A binder for this site on ENY2, a transcription and mRNA export factor, must cover a stretch of leucine- and isoleucine-rich helices while accommodating the lysines, arginines and aspartates among them. Hydrocarbon gains from being shielded from water, whereas a buried charge needs a partner.

Target sequence: MKNIFQVSKMNKDAQMRAAINQKLIETGERERLKELLRAKLIECGWKDQLKAHCKEVIKEKGLEHVTVDDLVAEITPKGRALVPDSVKKELLQRIRTFLAQHASL

Starting nanobody (VHH): QVQLQESGGGLVQPGGSLRLSCAASGFTLDDALMSWVRQAPGEGREWVSDIFSDGGIKFYADSVKGRFTIARDNVKNTLYLLMDSLKSDDTAVYYCARFDLLSILGGEGLAHWGQGTQVTVSS

Backbone model:
């Protein structure tokens, strides 16, 4: 649903996020960035590192005592921490290029 | 919630200096990828400088290298852009931005932005 509200002049962040997000969707750049992230995470072994962490949590708590919620709570912050700075830098480079190409944003 | 507020802009003569500040709330700067981005009237956005979460890696656009310095003060949770040897071409609104990897994964916008601060360099 397209959000066609008049955004107040004092909420510049919301205006810029909406405009950039819409352009990312329209151009397909959001999907390209998501695919790049997935590919880079596979390349650096992110999934295997996260699996190893899950095994540690299960070992520490015992299989009979581990719930799905326990695993999600442990995995989410660890997954963020395991994203390498090299991956973040490459994503940033793509975003720089995108912003330069779309001057109206 | 994440909020960014820029300040320190103004009118300055060519060759002058300014220090821009970006007060951050809702997150800590040492956990974040932070950027300064500027937009001149009728032009696209130009990425000026980045400082990465580890604090040691910085990027500068060729147009500002040697003249601008990005810095952060983790105690005040404030990002800075120190601008020296200002030129008329530096006239723009300067925005502070924070990048969040979750925004990419969740399909939201890639960054949070401040309100911007006007820098005008004129003789």
């Amino acid at each position: 649903m397209k959000n066609i509200f008049q955004v107040s002049k004092m909420n510049k962040d919301a205006q810029m996020r909406a405009a950039i997000n819409q352009k990312l969707i329209e151009t397909g750049e959001r999907e390209r960035l998501k695919e790049l992230l997935r590919a880079k995470l596979i390349e650096c072994g992110w999934k295997d590192q996260l699996k190893a962490h899950c095994k540690e949590v299960i070992k520490e708590k015992g299989l009979e005592h581990v719930t799905v919620d326990d695993l999600v709570a442990e995995i989410t912050p660890k997954g963020r921490a395991l994203v390498p700075d090299s991956v973040k830098k490459e994503l940033l480079q793509r975003i720089r290029t995108f912003l330069a190409q779309h001057a109206s944003l | 919630q994440v909020q960014l507020q820029e300040s320190g802009g103004g009118l300055v003569q060519p060759g002058g200096s300014l220090r821009l500040s970006c007060a951050a709330s809702g997150f800590t700067l040492d956990d974040a990828l932070m950027s300064w981005v500027r937009q001149a009237p009728g032009e696209g956005r130009e990425w000026v400088s980045d400082i990465f979460s580890d604090g040691g890696i910085k990027f500068y656009a060729d147009s500002v290298k040697g003249r601008f310095t990005i810095a952060r003060d983790n105690v005040k949770n404030t990002l800075y852009l120190l601008m020296d040897s200002l030129k008329s071409d530096d006239t723009a609104v300067y925005y502070c931005a924070r990048f969040d990897l979750l925004s990419i994964l969740g399909g939201e916008g890639l960054a949070h932005w401040g309100q911007g601060t006007q820098v005008t360099v004129s003789s």

Every structure and every effect on binding described here is predicted by computer rather than measured. Residues are numbered sequentially along each chain, without an antibody numbering scheme.

The starting nanobody uses its three binding loops, CDR1, CDR2 and CDR3, as well as framework residues such as Trp47 and Trp113. Each design is made from, and compared with, the best one so far, called the reference. All substitutions are in the binder.

## Design 1: positions 57 and 104

Changing isoleucine 57 to tryptophan and isoleucine 104 to glutamine weakens the modelled interaction. In the reference, Ile57 of CDR2 rests against target Lys89, and Ile104 of CDR3 against target Leu33 and Lys34. The variant cannot be placed reliably, so its contacts are unknown. Either added bulk at 57 or a polar amide at 104 could be responsible, and neither is kept.

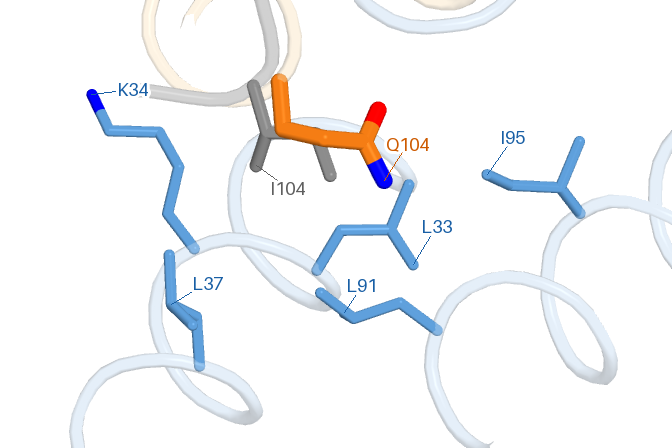
Isoleucine 104 to glutamine, overlaid on the reference pose near target Leu33, Lys34 and Leu37, with the old side chain gray, the new one orange and target residues blue. Dashes in these pictures mark polar contacts in a single prediction; some don't hold up in repeat predictions, and the text doesn't count them.

## Design 2: positions 54 and 111

With aspartate 54 to glutamate and alanine 111 to phenylalanine, the design is far superior by the score. In CDR3, Ala111 only grazes target Asp13 and Arg17, whereas Phe111 lies against target Leu92 and Ile95. In CDR2, Glu54 gains a backbone hydrogen bond to target Asp85, although the negative charges remain close. Burying an aromatic ring against hydrocarbon is a plausible source of the gain, but the two effects cannot be separated. This design becomes the reference.

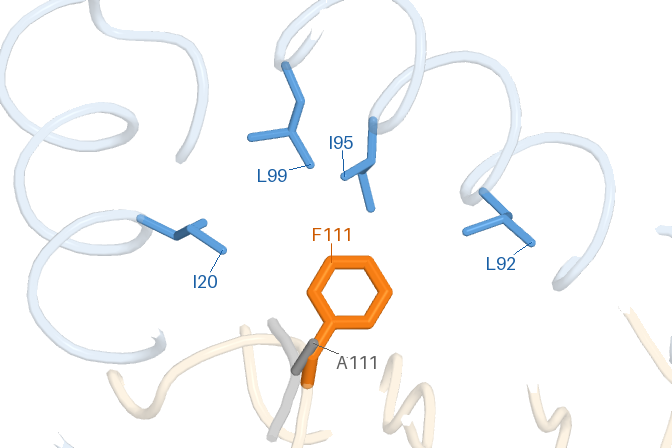
Alanine 111 to phenylalanine, with target Ile20, Leu92, Ile95 and Leu99.

## Design 3: positions 52 and 111

Phenylalanine 52 to leucine, together with phenylalanine 111 to leucine, makes the nanobody much less likely to bind, by the model. The reference sets Phe52 of CDR2 against target Asp85, Lys88 and Lys89, and Phe111 against target Leu92 and Ile95. Leucine is also hydrophobic but may cover these surfaces less fully, though no dependable structure is available to check. Both rings stay.

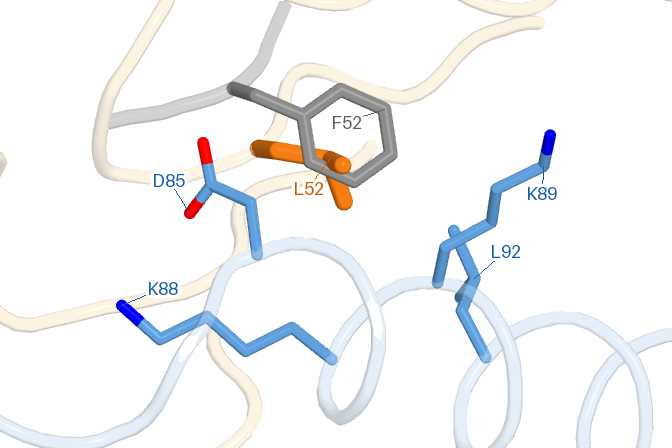
Phenylalanine 52 to leucine, with target Asp85, Lys88, Lys89 and Leu92.

## Design 4: positions 101 and 105

Two CDR3 substitutions, leucine 101 to arginine and leucine 105 to lysine, leave the modelled interaction much weaker. Both leucines contact target Leu37 in the reference, and Leu101 also reaches target Leu91. The variant's arrangement is uncertain, but positive charges are probably ill suited to a nonpolar patch bordered by basic residues. The leucines are retained.

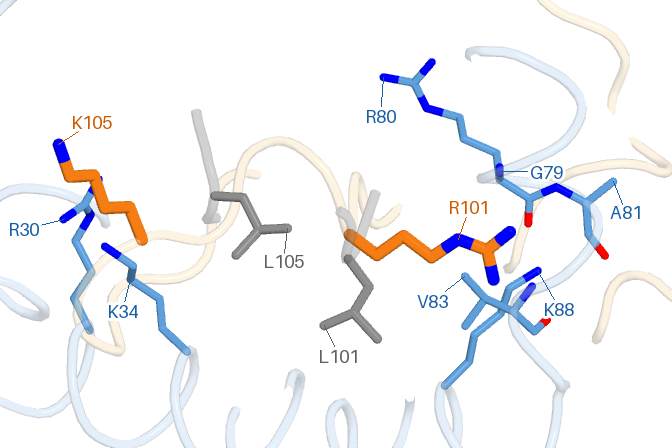
Leucine 101 to arginine and leucine 105 to lysine, overlaid on the reference pose near target Arg30, Lys34, Arg80 and Lys88.

## Design 5: position 32

Alanine 32 to tyrosine strengthens the modelled interaction. Ala32, in CDR1, has no lasting contact with ENY2, while Tyr32 lies against target Arg80 and hydrogen-bonds to it. Tyrosine suits arginine by offering both a flat ring and a hydroxyl. Nearby, binder Asp100 loses its salt bridge to Arg80, but binder Arg98 no longer holds a like charge close to it. The net gain belongs to this single substitution, which enters the reference.

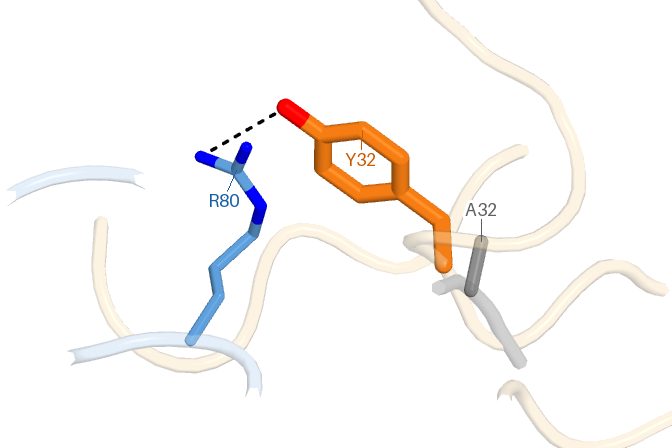
Alanine 32 to tyrosine, with target Arg80.

## Design 6: position 102

Leucine 102 to methionine leaves the score essentially unchanged. Leu102 of CDR3 touches target Arg80 and Val83, and the more flexible Met102 meets target Trp46 instead. One packing arrangement appears to replace another of similar value, and the reference keeps leucine.

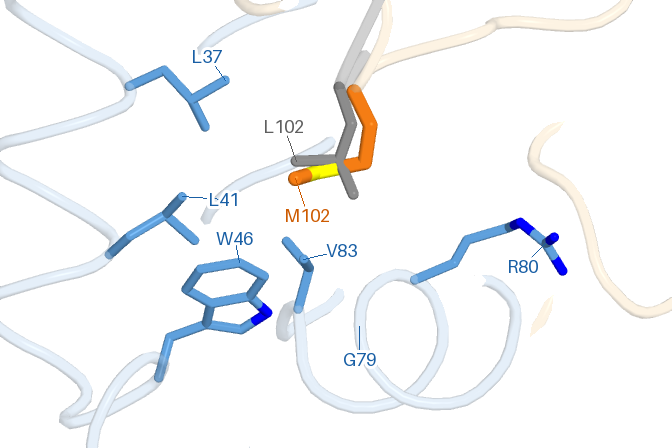
Leucine 102 to methionine, with target Trp46, Arg80 and Val83 among the neighbors.

## Design 7: positions 52 and 109

Combining phenylalanine 52 to leucine with glycine 109 to aspartate gives a design far inferior by the score. Leu52 holds on to target Asp85 but loses Lys89. Asp109, in CDR3, forms a salt bridge with target Arg17, which glycine only brushes. Meanwhile, binder Phe99 loses target Lys88 and Leu91, and binder Leu110 loses target Ile95. The added ion pair apparently cannot offset the disturbed packing, and the design is set aside.

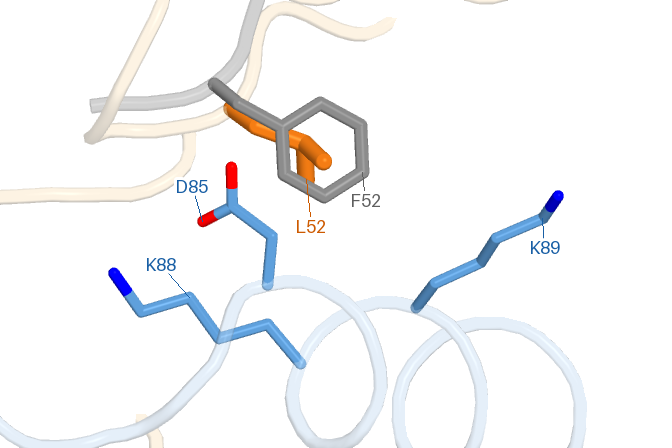
Phenylalanine 52 to leucine, with target Asp85, Lys88 and Lys89.

## Design 8: positions 55 and 99

After glycine 55 to serine and phenylalanine 99 to leucine, the nanobody is less likely to bind, by the model. Ser55 of CDR2 adds a hydrogen bond to target Asp85 where glycine has no stable contact. In CDR3, Phe99 spans target Lys88, Leu91, Leu92 and Ile95, but Leu99 scarcely reaches Lys88 and Ile95. The lost packing is a likely cost, although serine may contribute too. Neither is adopted.

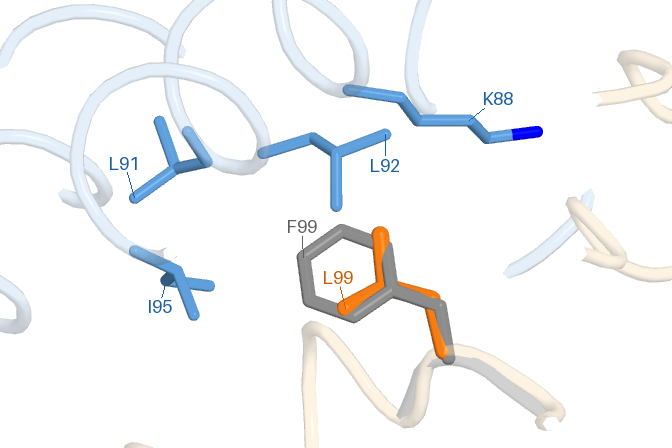
Phenylalanine 99 to leucine, with target Lys88, Leu91, Leu92 and Ile95.

## Design 9: position 33

Leucine 33 to alanine leaves the modelled interaction about as strong as before. Shortening this CDR1 side chain removes its contact with target Leu92, but binder Asp50 and Phe52 now meet that residue and may compensate. The reference is unchanged.

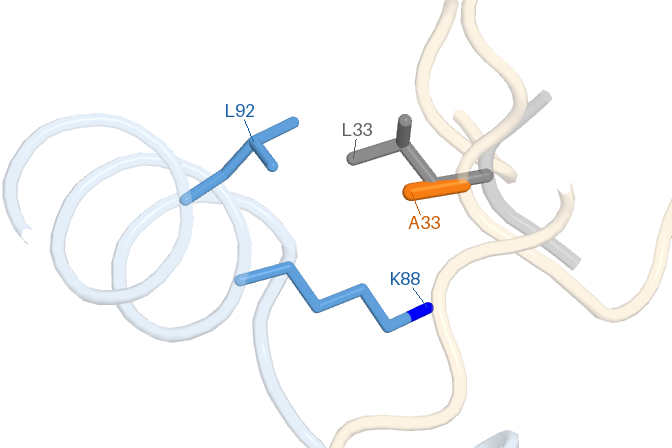
Binder leucine 33 to alanine, with target Lys88 and Leu92.

## Design 10: positions 57 and 104

Isoleucine 57 to tyrosine with isoleucine 104 to aspartate makes binding far less likely, by the model. In the reference, Ile57 only skims target Asp85, whereas Ile104 nestles against target Arg30, Leu33 and Lys34. The variant yields no trustworthy structure. As in design 1, a polar group at 104 is suspect, since a carboxylate is costly to bury even near basic residues, but position 57 again changes alongside it. Both isoleucines stay.

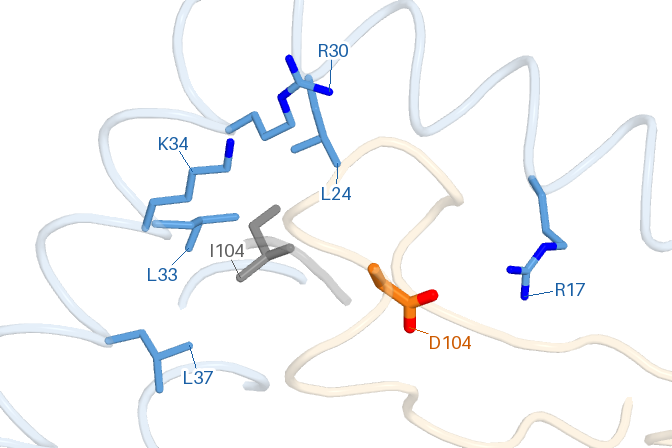
Isoleucine 104 to aspartate, with target Arg30, Leu33, Lys34 and Leu37.

## Design 11: positions 53 and 108

Serine 53 to threonine and glutamate 108 to glutamine produce a design superior by the score. In CDR2, Thr53 preserves serine's hydrogen bond to target Lys88. In CDR3, Gln108 remains at the fringe of target Asn21 and now also grazes Arg30. Elsewhere, binder Phe59 gains contact with target Arg96. Threonine's branching might steady the loop, but these small changes do not clearly explain the gain. Both substitutions pass into the reference.

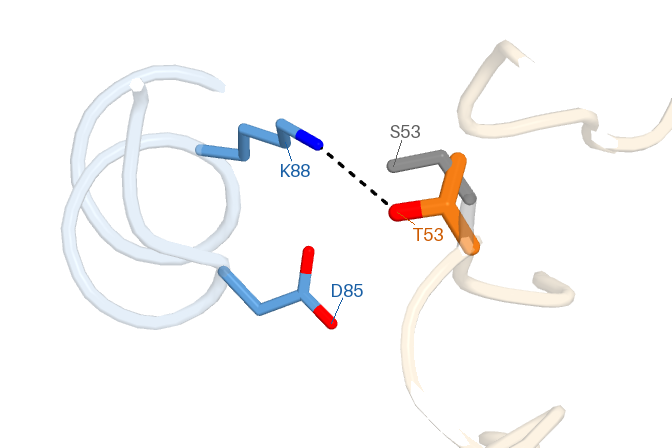
Serine 53 to threonine, with target Asp85 and Lys88.

## Design 12: positions 52 and 108

With phenylalanine 52 to leucine and glutamine 108 to glycine, the design is roughly level with the reference by the score. Leu52 again loses target Lys89. Gly108 and binder Ser103 make backbone hydrogen bonds to target Arg30, while binder Ile104 and Gly107 lose their contacts with it. Gains and losses may cancel, or both substitutions may matter little here. Neither is carried forward.

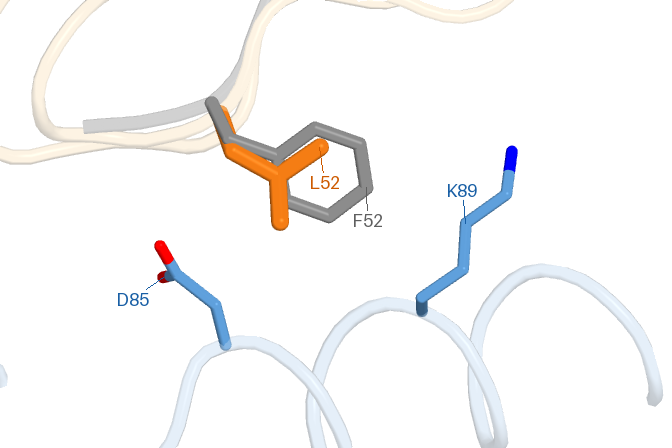
Phenylalanine 52 to leucine, with target Asp85 and Lys89.

## Design 13: position 55

On its own, glycine 55 to serine weakens the modelled interaction. Gly55 has no steady partner and Ser55 hardly touches target Asp85, so the contacts do not account for the loss. Glycine may permit a CDR2 turn that other residues strain, and it is retained. This result also cautions against blaming design 8 on Leu99 alone.

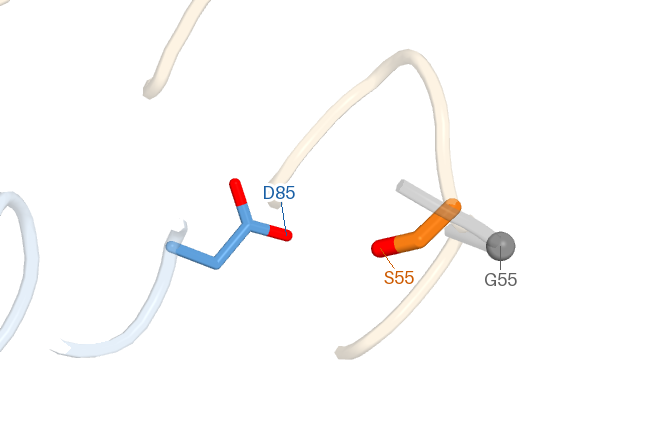
Glycine 55 to serine, with target Asp85.

## Design 14: positions 52 and 55

Pairing phenylalanine 52 to leucine with glycine 55 to serine is inferior by the score. Ser55 now hydrogen-bonds to target Asp85, while Leu52 keeps Asp85 and gives up target Lys89. Since serine alone is already unfavorable, no separate cost can be assigned to leucine. The reference stands.

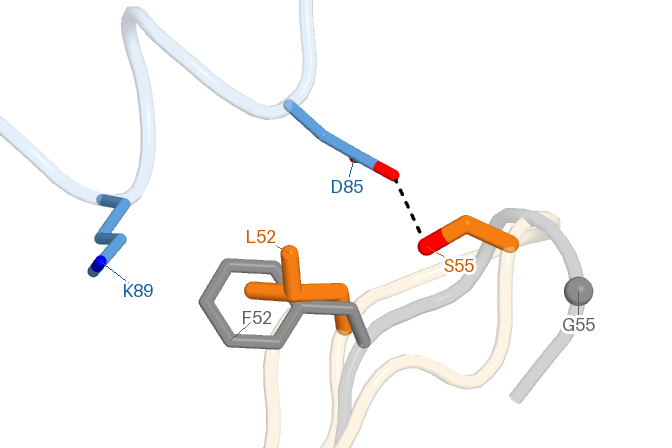
Phenylalanine 52 to leucine and glycine 55 to serine, with target Asp85 and Lys89.

## Design 15: position 58

Lysine 58 to threonine leaves the nanobody about as likely to bind, by the model. Neither side chain at this CDR2 position engages the target consistently, which fits the neutral result. Lysine remains.

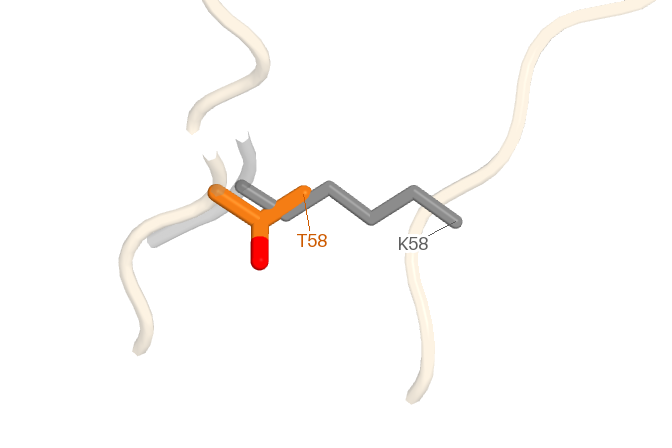
Lysine 58 to threonine, with no target residue near enough to draw.

## Design 16: position 104

Isoleucine 104 to serine makes the modelled interaction much weaker. Packing against target Arg30, Leu33 and Lys34 shrinks to a glancing contact with Arg30. Farther away, binder Thr53 and Leu101 lose target Lys88, and binder Leu102 loses target Val83. This design isolates position 104 and suggests that its hydrophobic bulk anchors CDR3, consistent with the glutamine and aspartate variants. Isoleucine is kept.

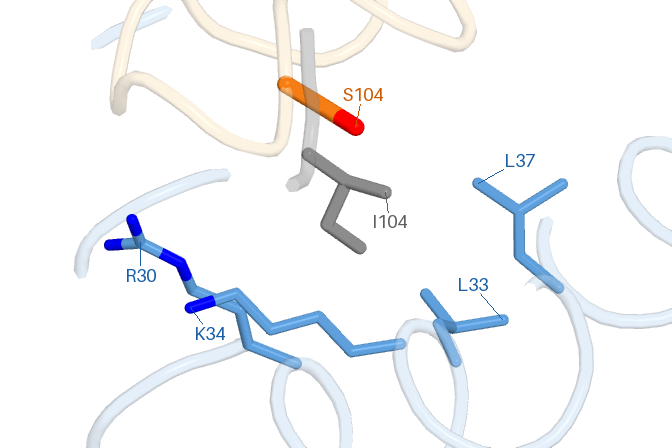
Isoleucine 104 to serine, with target Arg30, Leu33, Lys34 and Leu37.

## Design 17: positions 32 and 101

Tyrosine 32 to glycine and leucine 101 to glutamate make binding less likely, by the model. Gly32 forfeits the hydrogen bond and packing with target Arg80. Glu101 forms a salt bridge to target Lys88 and touches Val83, but lacks leucine's contacts with target Leu37 and Leu91. Either loss could outweigh the new ion pair, and neither substitution is kept.

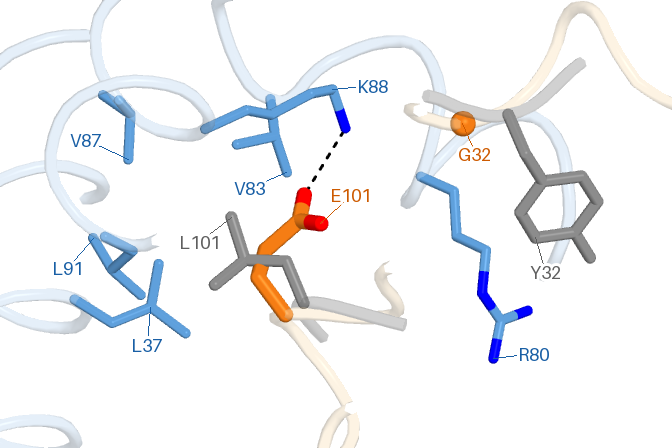
Leucine 101 to glutamate and tyrosine 32 to glycine, with target Leu37, Arg80, Val83, Lys88 and Leu91.

## Design 18: positions 52 and 53

Phenylalanine 52 to leucine with threonine 53 to serine is far inferior by the score. Leu52 loses target Lys89, while Ser53 keeps the hydrogen bond to target Lys88 and adds one to Asp85. Contacts also shift in CDR3, where Leu102 leaves target Val83 and Ile104 trades packing on target Arg30 for a backbone hydrogen bond. The adjacent substitutions may together alter how the nanobody sits, although the local contacts hardly explain so large a drop. The reference stands.

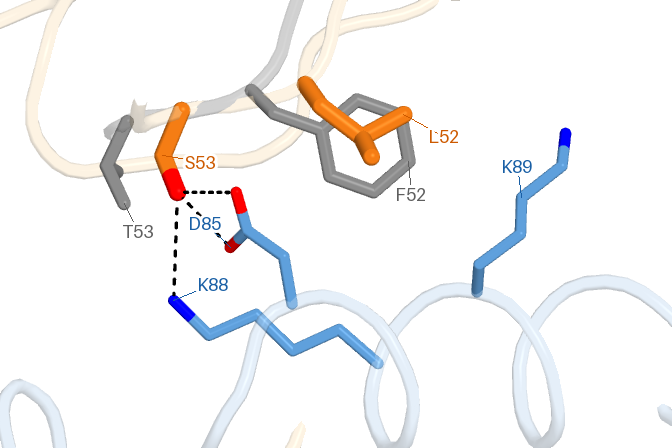
Threonine 53 to serine and phenylalanine 52 to leucine, with target Asp85, Lys88 and Lys89.

## What the predictions favor

Design 11 is the best overall and far superior to the start by the score. It carries the new residues Tyr32, Thr53, Glu54, Gln108 and Phe111, and its interface is predicted with moderate confidence.

Final sequence: QVQLQESGGGLVQPGGSLRLSCAASGFTLDDYLMSWVRQAPGEGREWVSDIFTEGGIKFYADSVKGRFTIARDNVKNTLYLLMDSLKSDDTAVYYCARFDLLSILGGQGLFHWGQGTQVTVSS

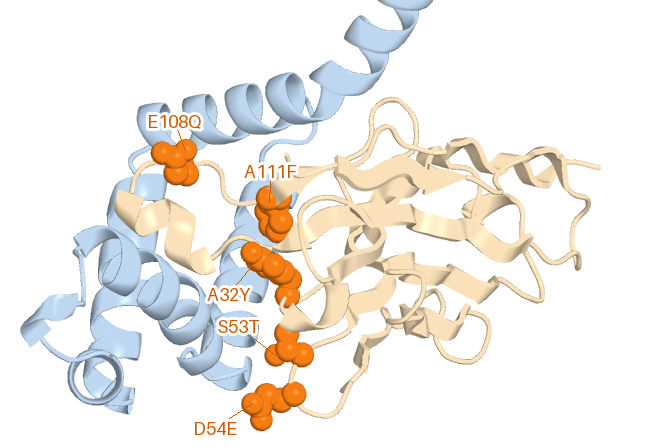
The whole final complex, with ENY2 pale blue, the nanobody pale orange and side chains that differ from the start as orange spheres.

The predictions favor large hydrophobic side chains in CDR3. Binder Ile104, against target Arg30, Leu33 and Lys34, has the most direct support. Paired substitutions also point to phenylalanines at binder positions 99 and 111, over target Leu92 and Ile95, and to leucines at 101 and 105, by target Leu37. Framework Trp47 and Trp113 extend this surface but are untested.

At the charged rim, the model prefers tyrosine at binder position 32 for target Arg80, and glycine at 55. Binder Thr53 beside target Lys88 and binder Glu54 beside target Asp85 each belong to a favorable pair. Phenylalanine is the safer choice at 52, although leucine is never tested alone and is tolerated alongside Gly108. Binder positions 33, 58 and 102 accept the replacements tried.

The predictions argue against shrinking the hydrophobic anchors of CDR3 or making them polar or charged, even when the exchange brings a new salt bridge.